Substitutions in a minibinder against a DUF1287 domain-containing protein

Target, a DUF1287 domain-containing protein: MTIITTAQGFSEKLSNAGILISHDYVVYDGSYRKIDYPNGDVPPHIGVCTDVIIRAYRKVGIDLQKDMHLDIKANVDKYWKVKRPNTDIDHRRVSNMHVFFKRKGKVLPITTNPNDYKPGDIVCWKLGTLDHVGLVVDRKSSDGKRYLVVHNIGSGQNIDDFLFSARIVGHYTYQ

Starting binder and initial reference: MEEELDQIKFIRPTGPLPKSEEEAKEKAKKIKKKLGIDDEDVEYYFIKRPNGDILVILLKKNGKSKPLVGIVFKN

Predicted structure:
Amino acid sequence: MTIITTAQGFSEKLSNAGILISHDYVVYDGSYRKIDYPNGDVPPHIGVCTDVIIRAYRKVGIDLQKDMHLDIKANVDKYWKVKRPNTDIDHRRVSNMHVFFKRKGKVLPITTNPNDYKPGDIVCWKLGTLDHVGLVVDRKSSDGKRYLVVHNIGSGQNIDDFLFSARIVGHYTYQ
Amino acid sequence: MEEELDQIKFIRPTGPLPKSEEEAKEKAKKIKKKLGIDDEDVEYYFIKRPNGDILVILLKKNGKSKPLVGIVFKN
Repeated sequence: MTIITTAQGFSEKLSNAGILISHDYVVYDGSYRKIDYPNGDVPPHIGVCTDVIIRAYRKVGIDLQKDMHLDIKANVDKYWKVKRPNTDIDHRRVSNMHVFFKRKGKVLPITTNPNDYKPGDIVCWKLGTLDHVGLVVDRKSSDGKRYLVVHNIGSGQNIDDFLFSARIVGHYTYQ
Repeated sequence: MEEELDQIKFIRPTGPLPKSEEEAKEKAKKIKKKLGIDDEDVEYYFIKRPNGDILVILLKKNGKSKPLVGIVFKN
């Protein structure tokens, strides 16, 4: 039987986008910035952890700033950290990403089994009180047992063996 | 002022790369002391990069606070 592969699936495209942007020079900078809407971004050489997700999605044609703002504006009571919608920053908060992905994405199981985490998955961690997010990419750890993540925890947009380095508190896909 | 997003301030000590998580933690404790960070309930988070770099993030265990410091040990 011949299997015809017509195109990369969305999760493969998103993973490839994450790998691509990991080569960009980005300094961690959480200072407030006024940005355009829609398609707004902070200057390209700065970002925080959520900007890795936002920029990966932009590469595949999805404007998370817009998608999240539209849902936040219409459902502000669901976003417990939002008093007034703000297109400069709302999409850049991990807490709002949790709400958005639960509402508009798919919630996947949180497990200790590395096989449950696939390229294109969005994972959220808690480090003490710090909220963190990253994207699972199609690269394996040195022992081959788990996929790596692209994230910016403060040292740039890097591909790291981080999946189980902190407590996982969210596991999503969004398309 | 508008609300900021959390920031981790990273420092890059010189010297040999730690050979283990235990050694990285001990080096991080010395750095914490030299910086005058007196917090007792600190969690240490370890990241190993494919290029061999080791990162350690120091966070206060309880309460609402920013990371105390991030450390990059360069390979």

All structures and binding outcomes here were predicted by computation, and none was measured in an assay.

1. The first round made E2Y/E4Q/I57K. In the binder's N-terminal loop, Glu2 had grazed target Tyr32, and Glu4 had brushed target Gly30, Ser31, Tyr32 and Arg93. Ile57, on the binder's second strand, had rested against target Ile153. Predicted affinity worsened greatly, and the reference was kept. The variant could not be placed reliably on the target. A charged lysine beside nonpolar Ile153 was a plausible cause, but the substitutions were not tested separately.

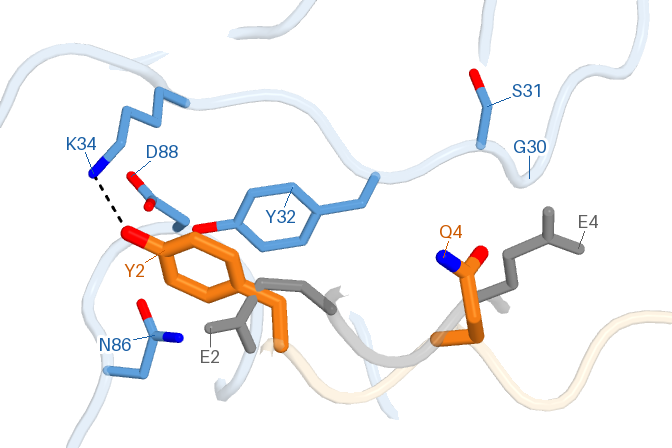
E4Q and E2Y near target Gly30, Ser31 and Tyr32, with old side chains in gray, new ones in orange and target residues in blue. Only one of the repeated predictions is pictured each time, with dashes for its possible hydrogen bonds; the description keeps to bonds found in a majority of the models.

2. Y45E replaced a tyrosine on the binder's first strand that had touched target Leu127 and Ala166 and hydrogen-bonded to the backbone of Gly128. The prediction was that the binder would bind worse if this change were made, so it was dropped. No dependable binding mode emerged. A carboxylate probably suited these nonpolar neighbors poorly, since stripping water from a charge is costly.

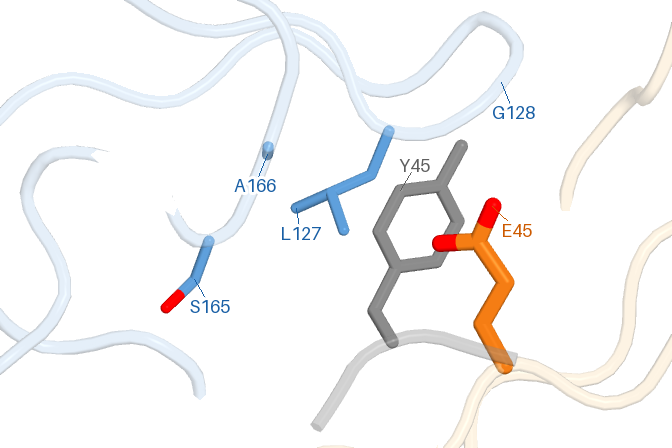
Y45E beside target Leu127, Gly128, Ser165 and Ala166.

3. The binder was altered by F10V/L59H. Its loop residue Phe10 had lain against target Ile153 and Gly154, and its second-strand Leu59 against target Leu127. The modelled grip loosened, and neither substitution was kept. Val10 reached only Gly154, while His59 touched target Leu127 and Gly128. The binder shifted, breaking the backbone hydrogen bond from its Leu5 to target Gly30 and bringing its Asp6 near the like charge of target Asp131. Either substitution may have weakened the hydrophobic contact that held it in place.

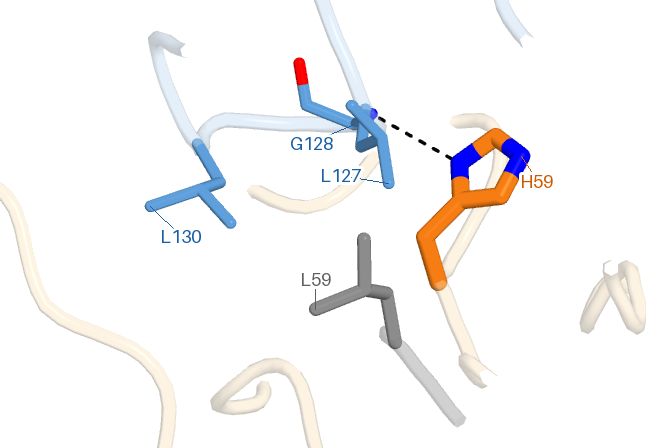
L59H with target Leu127, Gly128 and Leu130.

4. Y45W returned to binder Tyr45, with its contacts to target Leu127, Gly128 and Ala166. With tryptophan there, the binder was expected to bind less avidly, and the reference stood. The complex was too uncertain for contacts to be read. The larger indole ring may not have fitted the available space.

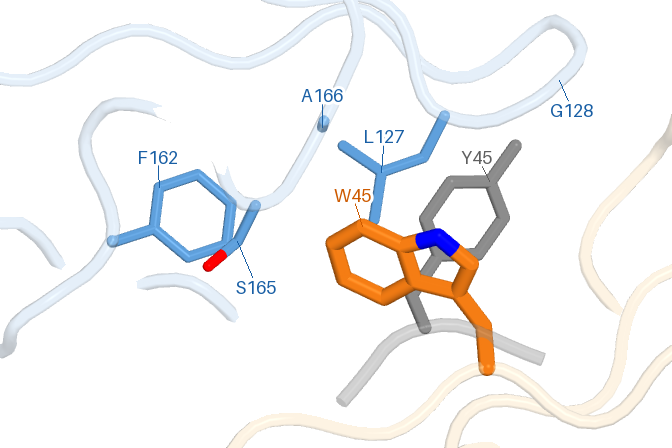
Y45W among target Leu127, Gly128, Phe162, Ser165 and Ala166.

5. L5E changed a binder loop leucine that had nestled among target Gly30, Val48, Ile89, Arg92 and Arg93, with a backbone hydrogen bond to Gly30. The binder with L5E roughly matched the reference in predicted binding and was not adopted. Glu5 made no lasting contact, and the salt bridge from binder Glu3 to target Arg93 disappeared. The contacts did not explain why these losses cost so little.

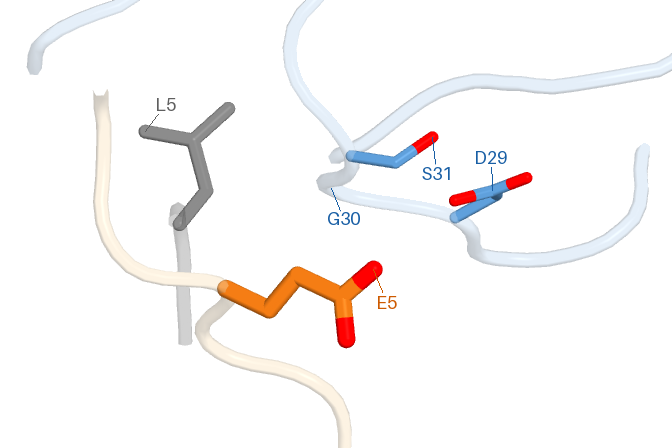
L5E near target Asp29, Gly30 and Ser31, with the old binder laid onto the new pose.

6. F10W/R49Y changed binder Phe10, next to target Ile153 and Gly154, and the first-strand Arg49. That arginine had formed a salt bridge with target Asp160, hydrogen-bonded to Ser155 and touched Asn158. Set against the reference, the variant was a weaker predicted binder and was discarded. Trp10 kept the same partners, but Tyr49 merely leaned on Asp160. Losing the arginine's polar interactions may have contributed, although the bulk of Trp10 could not be ruled out.

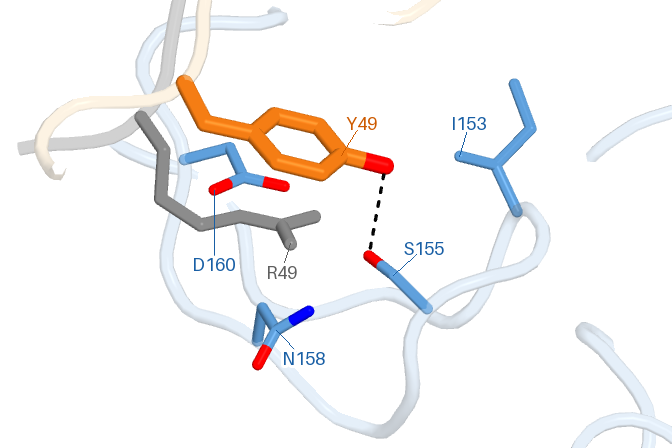
R49Y with target Ile153, Ser155, Asn158 and Asp160.

7. This round logged E2R/I8L, both in the binder's N-terminal loop. Glu2 had skimmed target Tyr32, and Ile8 had sat against target Leu130 and Ile153. Computed affinity worsened, leaving the reference unchanged. Arg2 settled against Tyr32, but Leu8 made only glancing contacts, and binder Gln7 lost its packing with target Tyr28. Leucine's different branching may have fitted this surface less well, though its effect was not isolated.

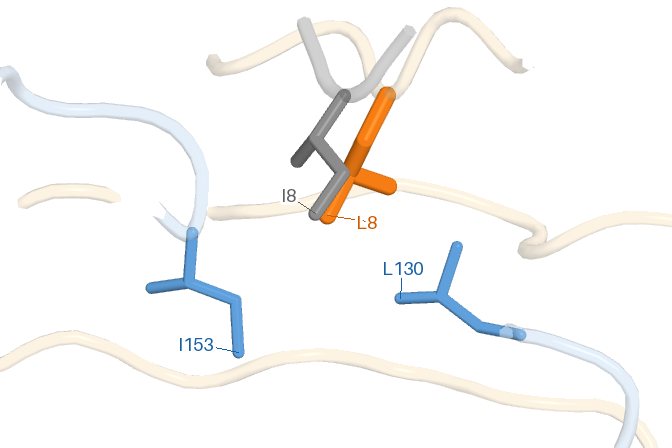
I8L beside target Leu130 and Ile153.

8. L5W/S65L altered two binder loops. Leu5 had occupied the site around target Val48, Ile89, Arg92 and Arg93, and the backbone of Ser65 had hydrogen-bonded to target Thr129. If both changes were made, the binder was predicted to bind worse, so they were set aside. No trustworthy arrangement of the complex was found. Tryptophan may have crowded its site, or leucine may have disturbed the other loop.

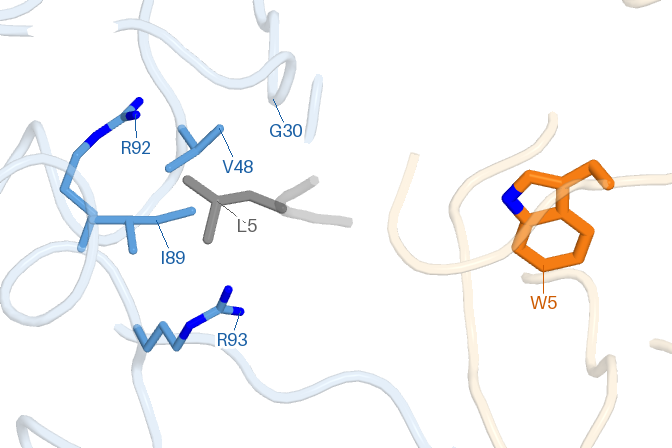
L5W among target Gly30, Val48, Ile89, Arg92 and Arg93, with the variant laid onto the earlier design's pose.

9. The binder's first strand was altered by F46T, where Phe46 had only just reached target Ser165. Its predicted grip was thereby loosened, and phenylalanine was retained. Thr46 had no persistent partner on the target, and binder Ile8 came away from target Ile153. These small contact changes did not clearly account for the result.

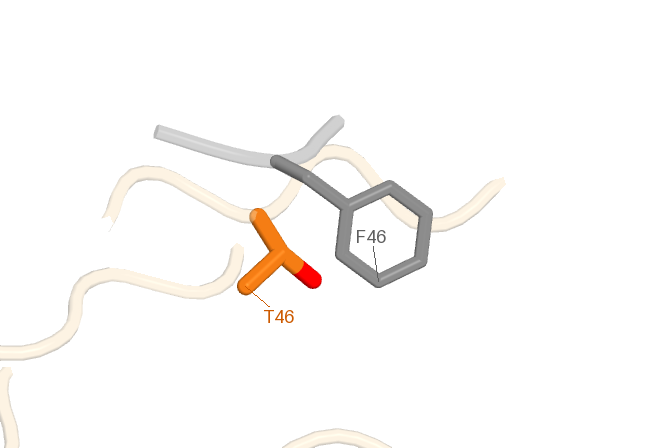
F46T, with no target residue close enough to be drawn.

10. L55I/I57M/L59H changed the binder's second strand. Leu55 had grazed target Ser155, Ile57 had met target Ile153, and Leu59 had met target Leu127. With these substitutions, the binder was expected to bind less avidly, and none was carried forward. Its position on the target was uncertain. L59H had also appeared in round 3, hinting that a polar ring suited Leu127 poorly, but it was never tried alone.

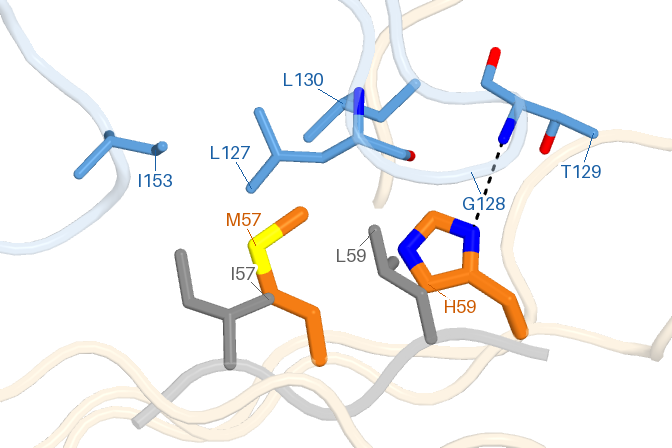
L59H and I57M near target Leu127, Gly128, Leu130 and Ile153.

11. R49N replaced the binder arginine that had engaged target Ser155, Asn158 and Asp160. The binder with R49N about equalled the reference in computed affinity, and Arg49 stayed. Asn49 lacked the salt bridge but kept the Ser155 hydrogen bond and the Asn158 contact. Elsewhere, binder Phe10 and Arg12 gained contacts with target Tyr28, while binder Asp6 lost its bond to it. The salt bridge thus seemed dispensable when the other interactions at position 49 survived.

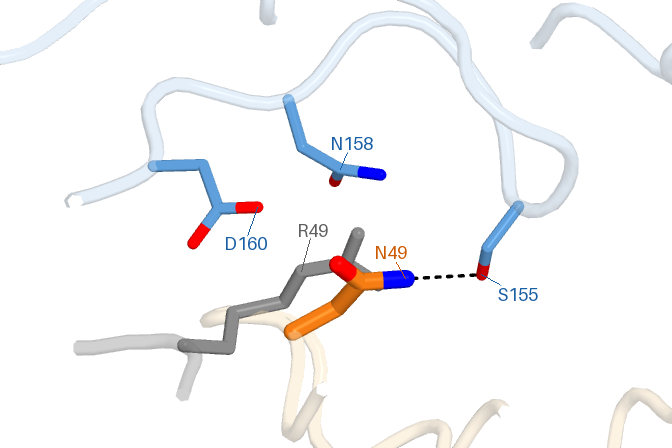
R49N with target Ser155, Asn158 and Asp160.

12. I47A shortened a side chain on the binder's first strand that had pressed against target Ile153, Asp160 and Phe162. Set against the reference, this variant was a far stronger predicted binder, and it became the new reference. Ala47 touched only Phe162, and binder Ile8 left Ile153. However, binder Pro50 now reached target Leu148 and Ile159, and binder Phe10 reached target Ser155. Isoleucine had probably acted as a wedge, and a methyl group let the strand and the following loop settle closer.

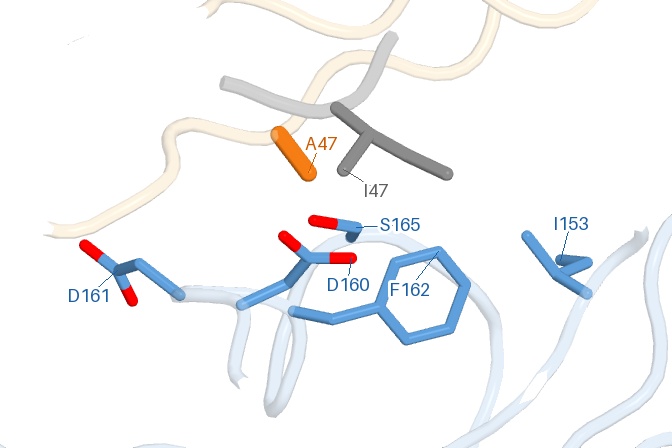
I47A among target Ile153, Asp160, Asp161 and Phe162.

13. This round logged L5G/A47R. Binder Leu5 had contacted target Gly30, Val48, Ile89, Arg92 and Arg93, and binder Ala47 had touched target Phe162. Predicted affinity worsened greatly, so the I47A design remained the reference. The variant had no reliable bound position. Arginine was probably too large for a site where alanine had surpassed isoleucine, though glycine may also have made the loop too flexible.

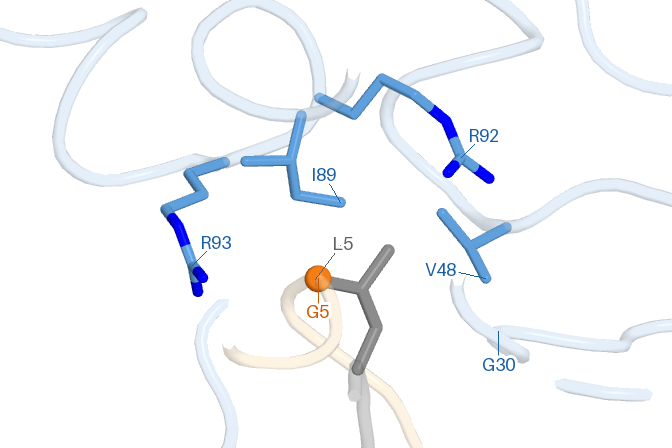
L5G with target Gly30, Val48, Ile89, Arg92 and Arg93.

14. P50A/L59I/L68I changed a loop and the second and third strands of the binder. Pro50 had touched target Leu148 and Ile159, Leu59 had touched target Leu127, and Leu68 had lacked a regular partner. If these changes were made, the binder was predicted to bind better, and all three entered the reference. Ala50 formed a backbone-to-backbone hydrogen bond with Ile159, Ile59 stayed against Leu127, and Ile68 reached target Leu130, although binder Ser65 let go of target Thr129. Unlike proline, alanine has a backbone NH to donate, which may have enabled the new bond, but no single substitution could be credited.

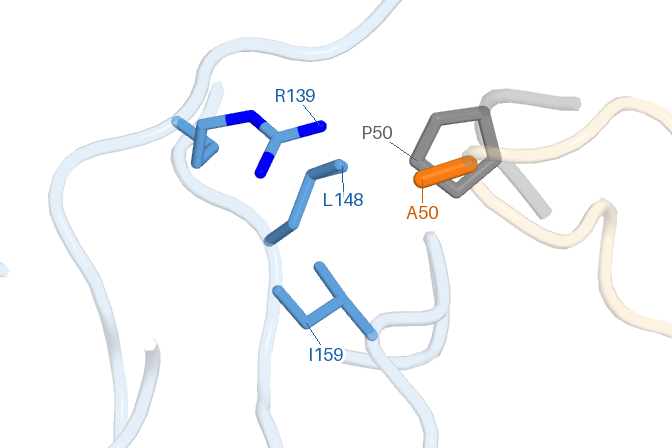
P50A beside target Arg139, Leu148 and Ile159.

15. The binder was altered by Y45S/D53N. Its Tyr45 had contacted target Leu127, Gly128 and Ala166, while its second-strand Asp53 had made no sustained contact. The predicted grip tightened, and the variant became the reference. Ser45 hydrogen-bonded to the backbone of target Ser165, and Asn53 still had no regular partner. Binder Leu55 met target Phe162, and binder Ser65 formed a backbone hydrogen bond with target Thr129. A small, neutral residue at 45 may have let the strand approach more closely, consistent with rounds 2 and 4, but removing the charge at 53 could also have helped.

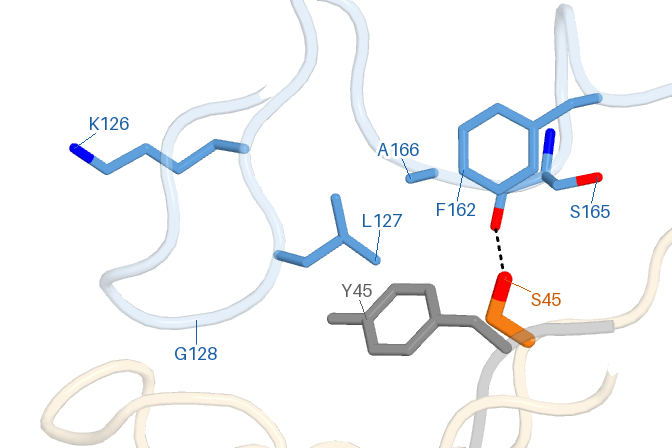
Y45S among target Leu127, Gly128, Phe162, Ser165 and Ala166.

The best design carried Y45S/I47A/P50A/D53N/L59I/L68I, had a confidently modelled interface and was predicted to bind far better than the start: MEEELDQIKFIRPTGPLPKSEEEAKEKAKKIKKKLGIDDEDVEYSFAKRANGNILVILIKKNGKSKPIVGIVFKN

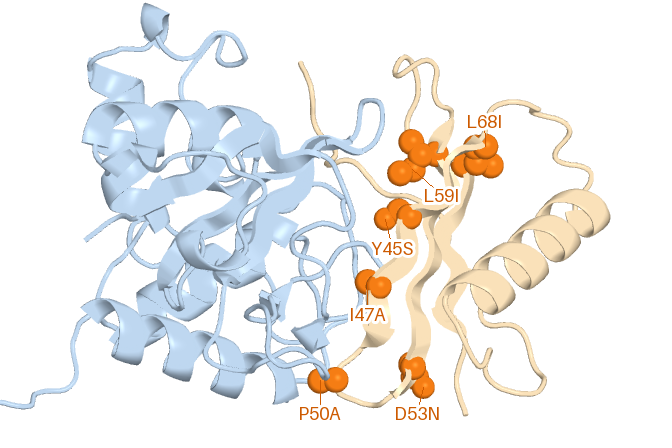
The final complex, with the target in pale blue, the binder in pale orange and side chains that differ from the start as orange spheres.

Overall, the predictions favored a binder whose first strand and following loop lay close along target Ile159 to Ser165, with the backbones of binder Phe46, Lys48 and Ala50 hydrogen-bonding to target Ser165, Asp161 and Ile159, respectively. The clearest preference was for a small residue, alanine, at binder position 47. Serine at 45 and alanine at 50 were supported only in combination with other changes. Phenylalanine was preferred to threonine at 46, and position 49 accepted arginine or asparagine, both of which bonded to target Ser155.

Around this strand, the favored designs kept hydrophobic side chains at binder positions 10, 55, 57, 59 and 67, covering target Leu127, Leu130, Ile153 and Phe162. The N-terminal loop added hydrogen bonds to target Tyr28, Gly30 and Tyr32, though its Leu5 could become glutamate with little predicted change. The predictions argued against glutamate or tryptophan at 45 and bulk at 47. Less certainly, because these came with other substitutions, they also disfavored lysine at 57, histidine at 59 and tyrosine at 49.